# Mutations in a minibinder against a DUF3106 domain-containing protein

The target is a DUF3106 domain-containing protein from Stenotrophomonas.

Target sequence: MGALGLNIPACAWEQLSEAQRESLLAPLRDRWNSADAGQRQRMLSHGQRWQTMSPEERDKARRGLRRFEHMSPEQREQARALFGQMRELPPAQRDALRERWSQMTPEQRKDWVRDNPPPAKPR

Starting binder sequence: MSEEEKEELLSDLGDNARPFIQILKENGASEDLTEEDFKRAAAEAVEEGISDPDDLIDSVMIKLLRA

Computed backbone of the complex, before any changes:
Amino acid sequence: MGALGLNIPACAWEQLSEAQRESLLAPLRDRWNSADAGQRQRMLSHGQRWQTMSPEERDKARRGLRRFEHMSPEQREQARALFGQMRELPPAQRDALRERWSQMTPEQRKDWVRDNPPPAKPR
Amino acid sequence: MSEEEKEELLSDLGDNARPFIQILKENGASEDLTEEDFKRAAAEAVEEGISDPDDLIDSVMIKLLRA
């Protein structure tokens, strides 16, 4: 399974080139290097939690990733566009969007996302 | 991320969870999924150090599709 938003070939980590592995890891290094001491401790704690997960817990994490990847690209984009707008809108407009969304047809949601795309960001 | 930025981000996600829960249920998430579940997943993602908005909402959805 590749990184989110990338079209990764179906190959094991060890089959990736060193450049590809570095590209996937670089954002994590940047997060660490820009983090304060408290943030760093939390990152380490979460990493240790993964290493202590039971095989069953790890299987659940992998299933979640698979299900996310099987969502339509359109629905993933809807979630991203919604979050992007809700972070920028004043509270009353966020409330209105929340209520309107529940009433929109799939076509109305497509139109809304077209008009309100999430920003493109390099890693 | 400052503690103030974290609190603002978590508030934004929690107060606006309903549309995301609707999308999740359309894609196989539990019918018992609650706004509290959404808030908990958001707090976990922030504690993991995820700050990019697209990565954050993706991570939350991945966590909630585990069930």

All structures and binding changes described here are computational predictions rather than experimental observations.

## Pro19Met+Leu65Ala

Binder Pro19, in helix 1, rests against target Leu82, Arg98 and Trp101. Binder Leu65, in helix 3, touches target Arg67 and Phe68, and its backbone hydrogen-bonds to that arginine. With Pro19Met+Leu65Ala introduced, predicted affinity falls far below that of the starting design. No reliable bound arrangement emerges, so new contacts cannot be assigned. Methionine may crowd one site while alanine underfills the other.

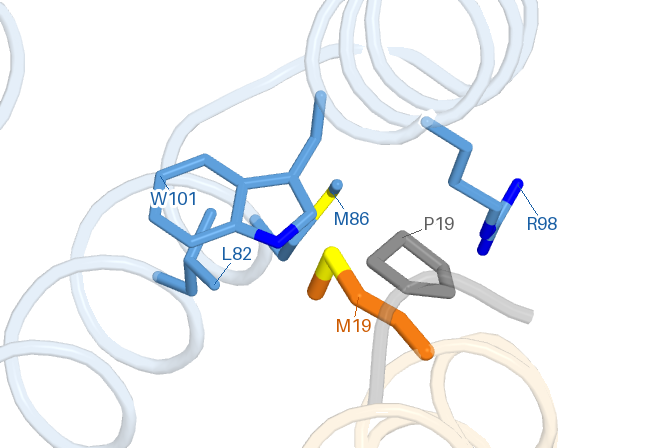
Pro19Met beside target Leu82, Met86, Arg98 and Trp101, with the old side chain gray, the new one orange and target residues blue. Only one of the repeated predictions is pictured each time, with dashes for its possible hydrogen bonds; the discussion ignores those that don't recur across predictions.

## Pro19Ile+Asn27Ser

Binder Pro19 changes again, now with Asn27, which touches target Met71 and hydrogen-bonds to Gln75. Carrying Pro19Ile+Asn27Ser, the modelled complex appears much less stable than the running best, still the starting design. Serine keeps both partners, while isoleucine keeps those of proline and adds target Met86. These contacts do not explain the loss, though proline's compact ring or its effect on helix shape may matter.

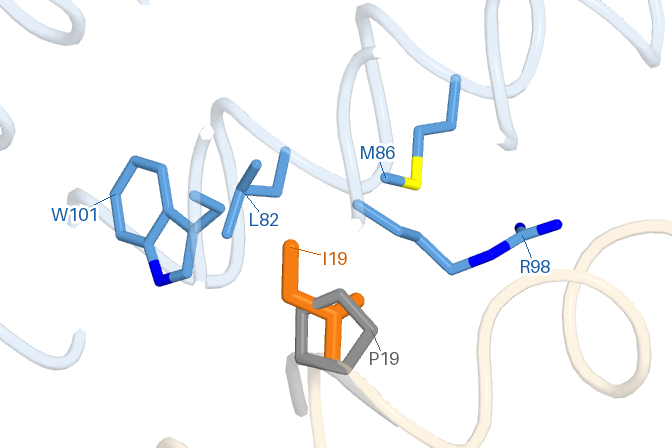
Pro19Ile beside target Leu82, Met86, Arg98 and Trp101.

## Asp55Glu+Asp58Ile

In binder helix 3, Asp55 has no steady partner, whereas Asp58 touches target Phe68 and forms a salt bridge with Arg80. Placed in the running best, Asp55Glu+Asp58Ile seems highly unfavorable to predicted binding. The glutamate remains unengaged. Isoleucine touches both target residues but cannot balance the arginine's charge, making the lost salt bridge the likelier cause.

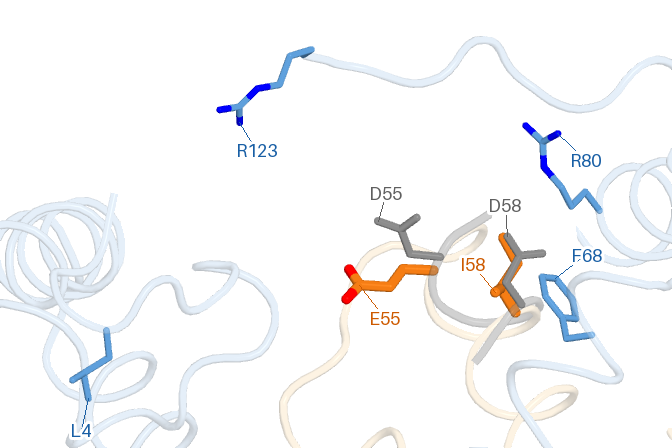
Asp55Glu+Asp58Ile with target Leu4, Phe68, Arg80 and Arg123.

## Asp54Asn+Arg66Ala

At opposite ends of binder helix 3, Asp54 lies against target Arg80, and Arg66 against target Lys60 and Ala61. With Asp54Asn+Arg66Ala applied, binding is predicted to be enhanced, and this becomes the running best. Asparagine retains the contact and adds a hydrogen bond to the backbone of target Pro119, while alanine still touches the lysine. The amide supplies a donor that aspartate lacks, and removing arginine may ease repulsion from a basic stretch of the target. Either could account for the gain.

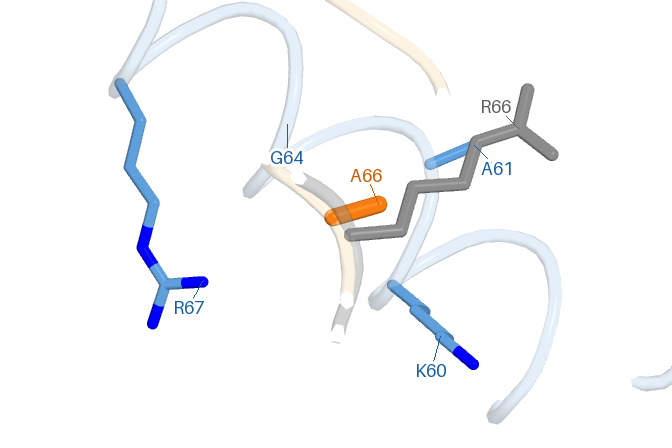
Arg66Ala beside target Lys60, Ala61, Gly64 and Arg67.

## Asn16Leu+Pro53Val

Binder Asn16 touches target Met86 and Arg94 and hydrogen-bonds to Arg98; binder Pro53 meets target Phe83, Arg87 and Pro119. For Asn16Leu+Pro53Val, computed affinity is essentially unaltered, and the pair is not retained. Leucine contacts target Leu82 and Phe83 instead, while valine keeps only Phe83. New nonpolar packing, or a salt bridge gained between binder Asp15 and target Arg94, may offset the lost hydrogen bond.

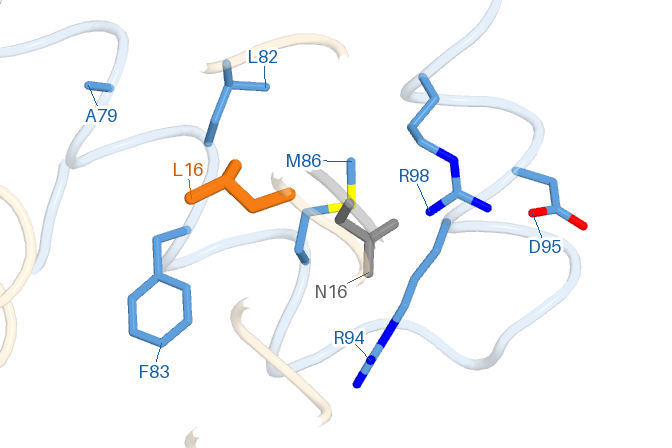
Asn16Leu among target residues including Leu82, Phe83, Met86, Arg94 and Arg98.

## Asp15Glu+Glu47Val

Binder Asp15 hydrogen-bonds through its backbone to target Arg98, and Glu47, in binder helix 2, grazes target Arg42. With Asp15Glu+Glu47Val introduced, predicted affinity holds roughly steady, and the running best stands. The new glutamate only brushes target Arg98, and valine finds no lasting partner. Both side chains probably lie at the margin of the interface.

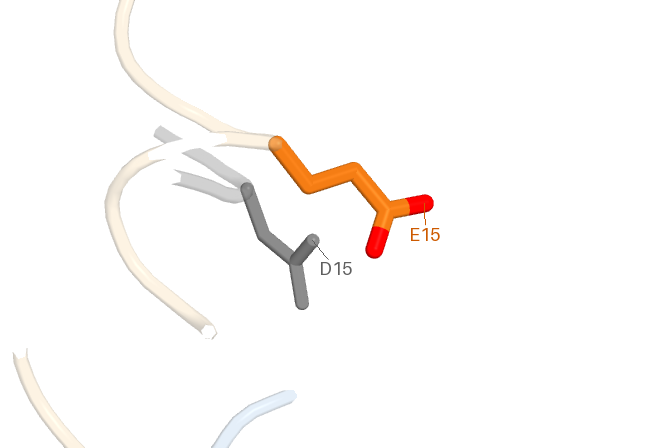
Asp15Glu, with the old binder laid onto the new pose and no target residue close enough to draw.

## Pro53Val+Asp58Leu

Binder Pro53 sits against target Phe83, Arg87 and Pro119, while binder Asp58 pairs with target Arg80 beside Phe68. Carrying Pro53Val+Asp58Leu, the modelled complex appears far less stable than the running best. The binder cannot be placed with confidence. Because Pro53Val is tolerated alongside Asn16Leu, suspicion falls on Asp58Leu, which again replaces a salt-bridging carboxylate with a hydrocarbon.

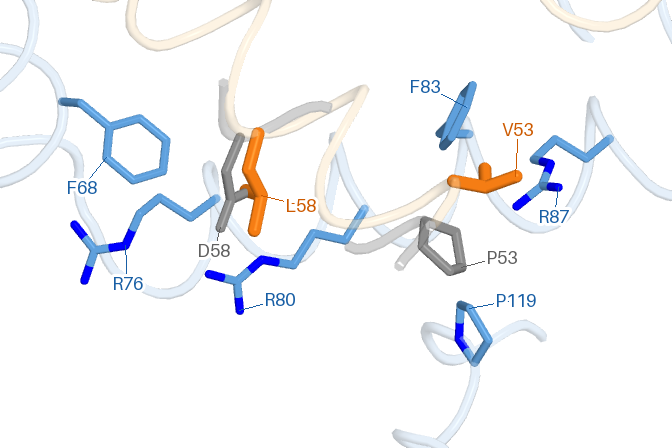
Pro53Val+Asp58Leu laid onto the earlier design's pose, with target Phe68, Arg76, Arg80, Phe83, Arg87 and Pro119.

## Glu48Phe+Leu65Val

Binder Glu48, in helix 2, skims target Arg31 and His46; binder Leu65 now covers target Arg67, Phe68 and Met71. The prediction suggests that Glu48Phe+Leu65Val, placed in the running best, is strongly unfavorable to binding. Phenylalanine settles against target His46 and Arg49. Valine holds target Arg67 and gains Gly64 but loses Phe68 and Met71. Its shorter reach and poorer helix propensity may be responsible, although the new aromatic ring could contribute.

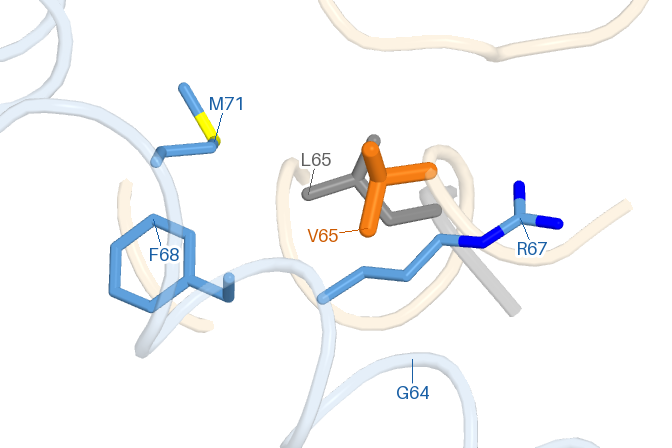
Leu65Val beside target Gly64, Arg67, Phe68 and Met71.

## Arg18Ser+Pro53Leu

Binder Arg18 forms a salt bridge with target Glu99 but also presses against the like-charged Arg98. Binder Pro53 adjoins target Phe83, Arg87 and Pro119. With Arg18Ser+Pro53Leu applied, binding is expected to be roughly maintained, and neither mutation is kept. Serine scarcely reaches target Arg98, so losing an attraction and a repulsion may cancel out. Leucine preserves the contacts with target Phe83 and Arg87.

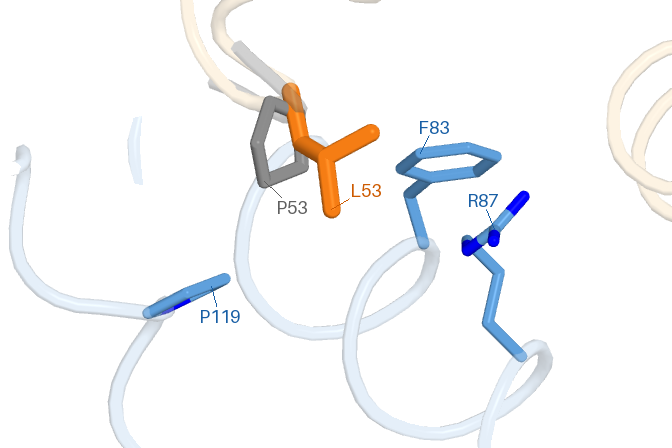
Pro53Leu beside target Phe83, Arg87 and Pro119.

## Asp12Leu+Glu48Asp

Binder Asp12, in helix 1, forms a salt bridge with target Arg94, while binder Glu48 makes only glancing contact with target Arg31 and His46. For Asp12Leu+Glu48Asp, computed affinity is improved, and both mutations join the running best. Leucine lies against target Met86, Arg87 and Arg94, and the shorter acid forms a salt bridge with target Arg49. Methionine and the aliphatic stems of the arginines plausibly offer leucine a nonpolar seat, but the two mutations' contributions cannot be separated.

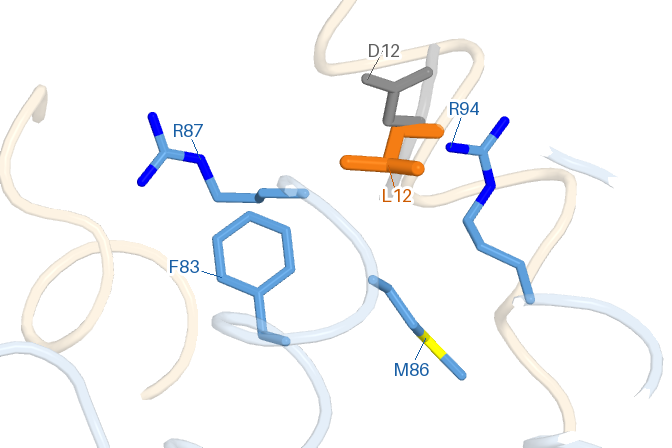
Asp12Leu beside target Phe83, Met86, Arg87 and Arg94.

## Leu65Glu+Ala66Arg

Binder Leu65 spans target Arg67, Phe68 and Met71; binder Ala66 touches target Lys60 and hydrogen-bonds through its backbone to Arg63. With Leu65Glu+Ala66Arg introduced, predicted affinity falls below that of the new running best. Glutamate touches only target His70, and arginine has no stable contact. Charged side chains here seem to sacrifice both the nonpolar packing and the backbone hydrogen bonds at the helix end.

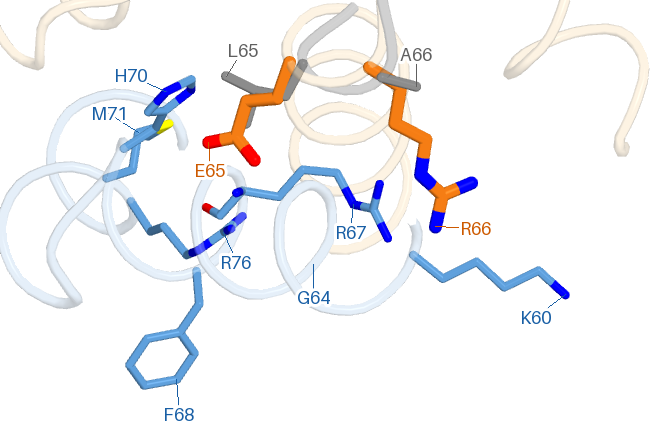
Leu65Glu+Ala66Arg among target residues including Lys60, Arg67, Phe68, His70 and Met71.

## Ile57Thr+Ala66Ile

Binder Ile57, in helix 3, nestles among target Ala79, Arg80 and Phe83, while binder Ala66 engages target Lys60 and Arg63. Carrying Ile57Thr+Ala66Ile, the modelled complex appears less stable than the running best. The smaller, polar threonine loses target Phe83. The new isoleucine touches target Lys60, Ala61 and Gly64 but gives up the backbone bond to Arg63. Extra packing at the helix end apparently cannot repay these losses.

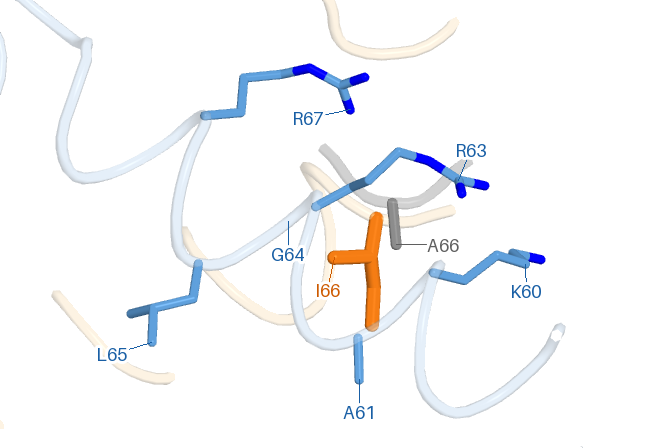
Ala66Ile among target residues including Lys60, Ala61, Arg63 and Gly64.

## Asp55Gln+Leu65Ser

In the running best, binder Asp55 now forms salt bridges with target Arg42 and Lys121, and binder Leu65 contacts target Arg67, Phe68 and Met71. In this setting, Asp55Gln+Leu65Ser seems unfavorable to predicted binding. Neutral glutamine loses both bridges. Serine, like valine before it, holds target Arg67 and touches Gly64 without reaching Phe68 or Met71. Lost charge pairing and lost hydrophobic cover are both plausible causes.

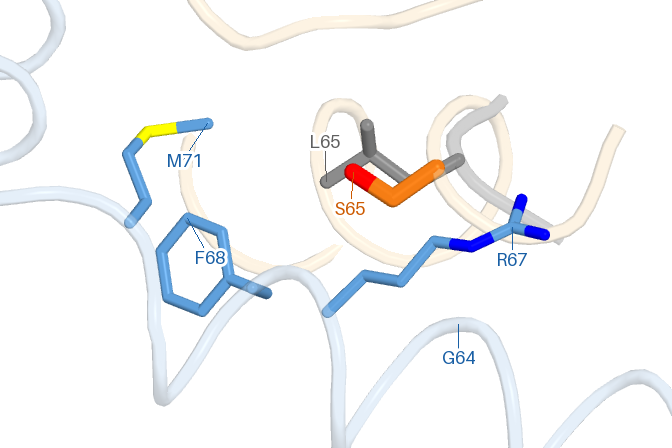
Leu65Ser beside target Gly64, Arg67, Phe68 and Met71.

## Leu9Glu+Phe20Tyr

In binder helix 1, Leu9 lightly touches target Phe83 and Arg87, whereas Phe20 sits among target Ala79, Leu82, Phe83 and Met86. With Leu9Glu+Phe20Tyr applied, predicted binding is broadly maintained, leaving the running best unchanged. Glutamate forms a salt bridge with target Arg87. Tyrosine keeps most of the ring's contacts, losing target Met86 but hydrogen-bonding to the backbone of Phe83. The new polar bonds may merely repay the cost of shedding water.

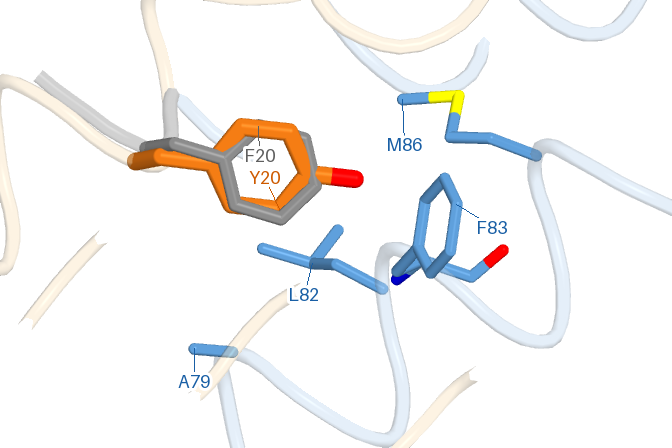
Phe20Tyr beside target Ala79, Leu82, Phe83 and Met86.

## Phe20Leu+Leu65Pro

Binder Phe20 occupies the nonpolar patch around target Phe83, and binder Leu65 the one around target Phe68. For Phe20Leu+Leu65Pro, computed affinity is compromised. The new leucine reaches only target Ala79, and proline retains only the backbone hydrogen bond to target Arg67. Both patches are probably underfilled, and proline may also distort the end of helix 3.

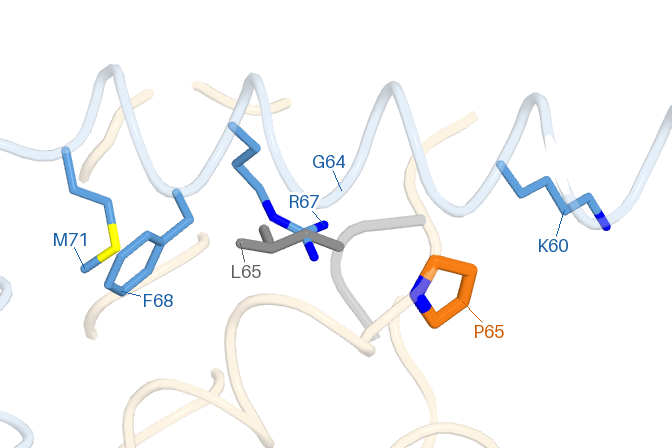
Leu65Pro beside target Lys60, Gly64, Arg67, Phe68 and Met71.

## Asp15Trp+Ile57Tyr

Binder Asp15 now just brushes target Arg98, while binder Ile57 contacts target Ala79, Arg80 and Phe83. With Asp15Trp+Ile57Tyr introduced, predicted affinity falls sharply. Tryptophan spreads over target Arg94, Asp95 and Arg98, but tyrosine keeps only Phe83. Binder Asn16 and Glu26 also lose their hydrogen bonds to the target, suggesting that one or both bulky rings disturb how the helices sit.

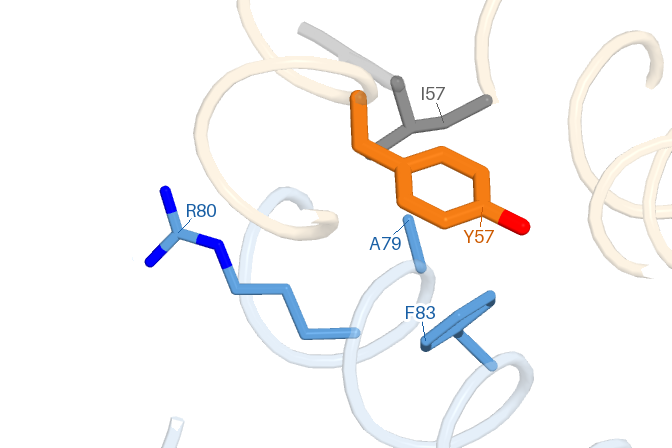
Ile57Tyr beside target Ala79, Arg80 and Phe83.

## Leu12Asn+Ile62Leu

Binder Leu12 rests on target Met86, Arg87 and Arg94; binder Ile62, in helix 3, meets the target's Gly64, Leu65 and Phe68. Carrying Leu12Asn+Ile62Leu, the modelled complex appears less stable than the running best. Asparagine hydrogen-bonds to target Arg94 but leaves Met86 and Arg87, and the new leucine loses target Gly64. This fits a preference for nonpolar packing at binder position 12, although the altered branching at 62 may also cost something.

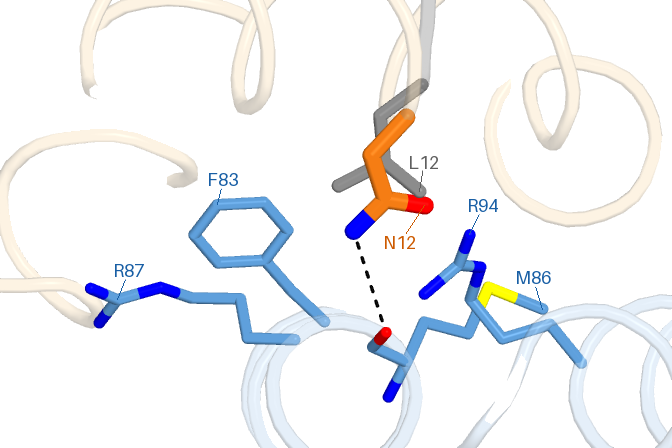
Leu12Asn beside target Phe83, Met86, Arg87 and Arg94.

## Asp12Leu+Glu48Asp+Asp54Asn+Arg66Ala

The best design overall carries these four mutations and is predicted to bind far better than the starting design, with a confidently modelled interface.

Final binder sequence: MSEEEKEELLSLLGDNARPFIQILKENGASEDLTEEDFKRAAAEAVEDGISDPNDLIDSVMIKLLAA

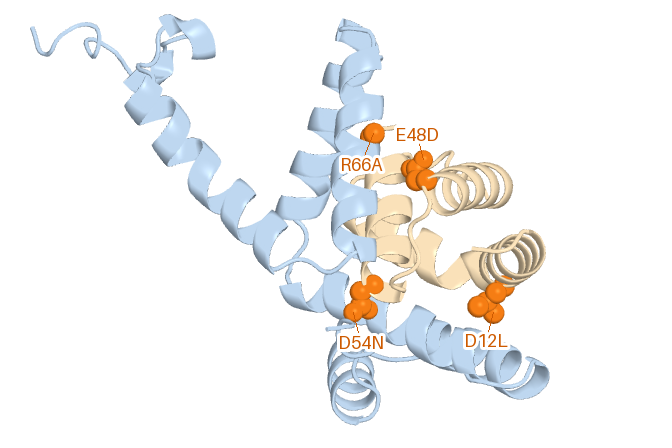
The whole final complex, with the target pale blue, the binder pale orange and side chains that differ from the start as orange spheres.

## What the predictions favor

Because every trial changes two residues, preferences at single positions remain inferences. The predictions favor a closely fitted nonpolar face on binder helices 1 and 3. Leucine at 12, an aromatic ring at 20 and isoleucine at 57 cover the target surface around Ala79, Phe83 and Met86, while binder Pro19 meets target Trp101. Binder Ile62, Leu65 and the untested Met61 cover the patch around target Phe68.

Around this core, the largely basic target favors acids at binder position 58, facing target Arg80, and probably at 48 and 55, facing target Arg49, Arg42 and Lys121. A hydrogen-bond donor at binder position 54 and a small neutral residue at 66 are favored together. Binder positions 9, 16, 18, 47 and 53 appear more tolerant.

The predictions argue against replacing binder Pro19 with a larger hydrophobic residue, exchanging Asp58 for a hydrocarbon, making position 57 polar or bulky, and shortening or charging Leu65. Added contacts seem of little value when they come at the expense of the core's fit or its neighboring salt bridges.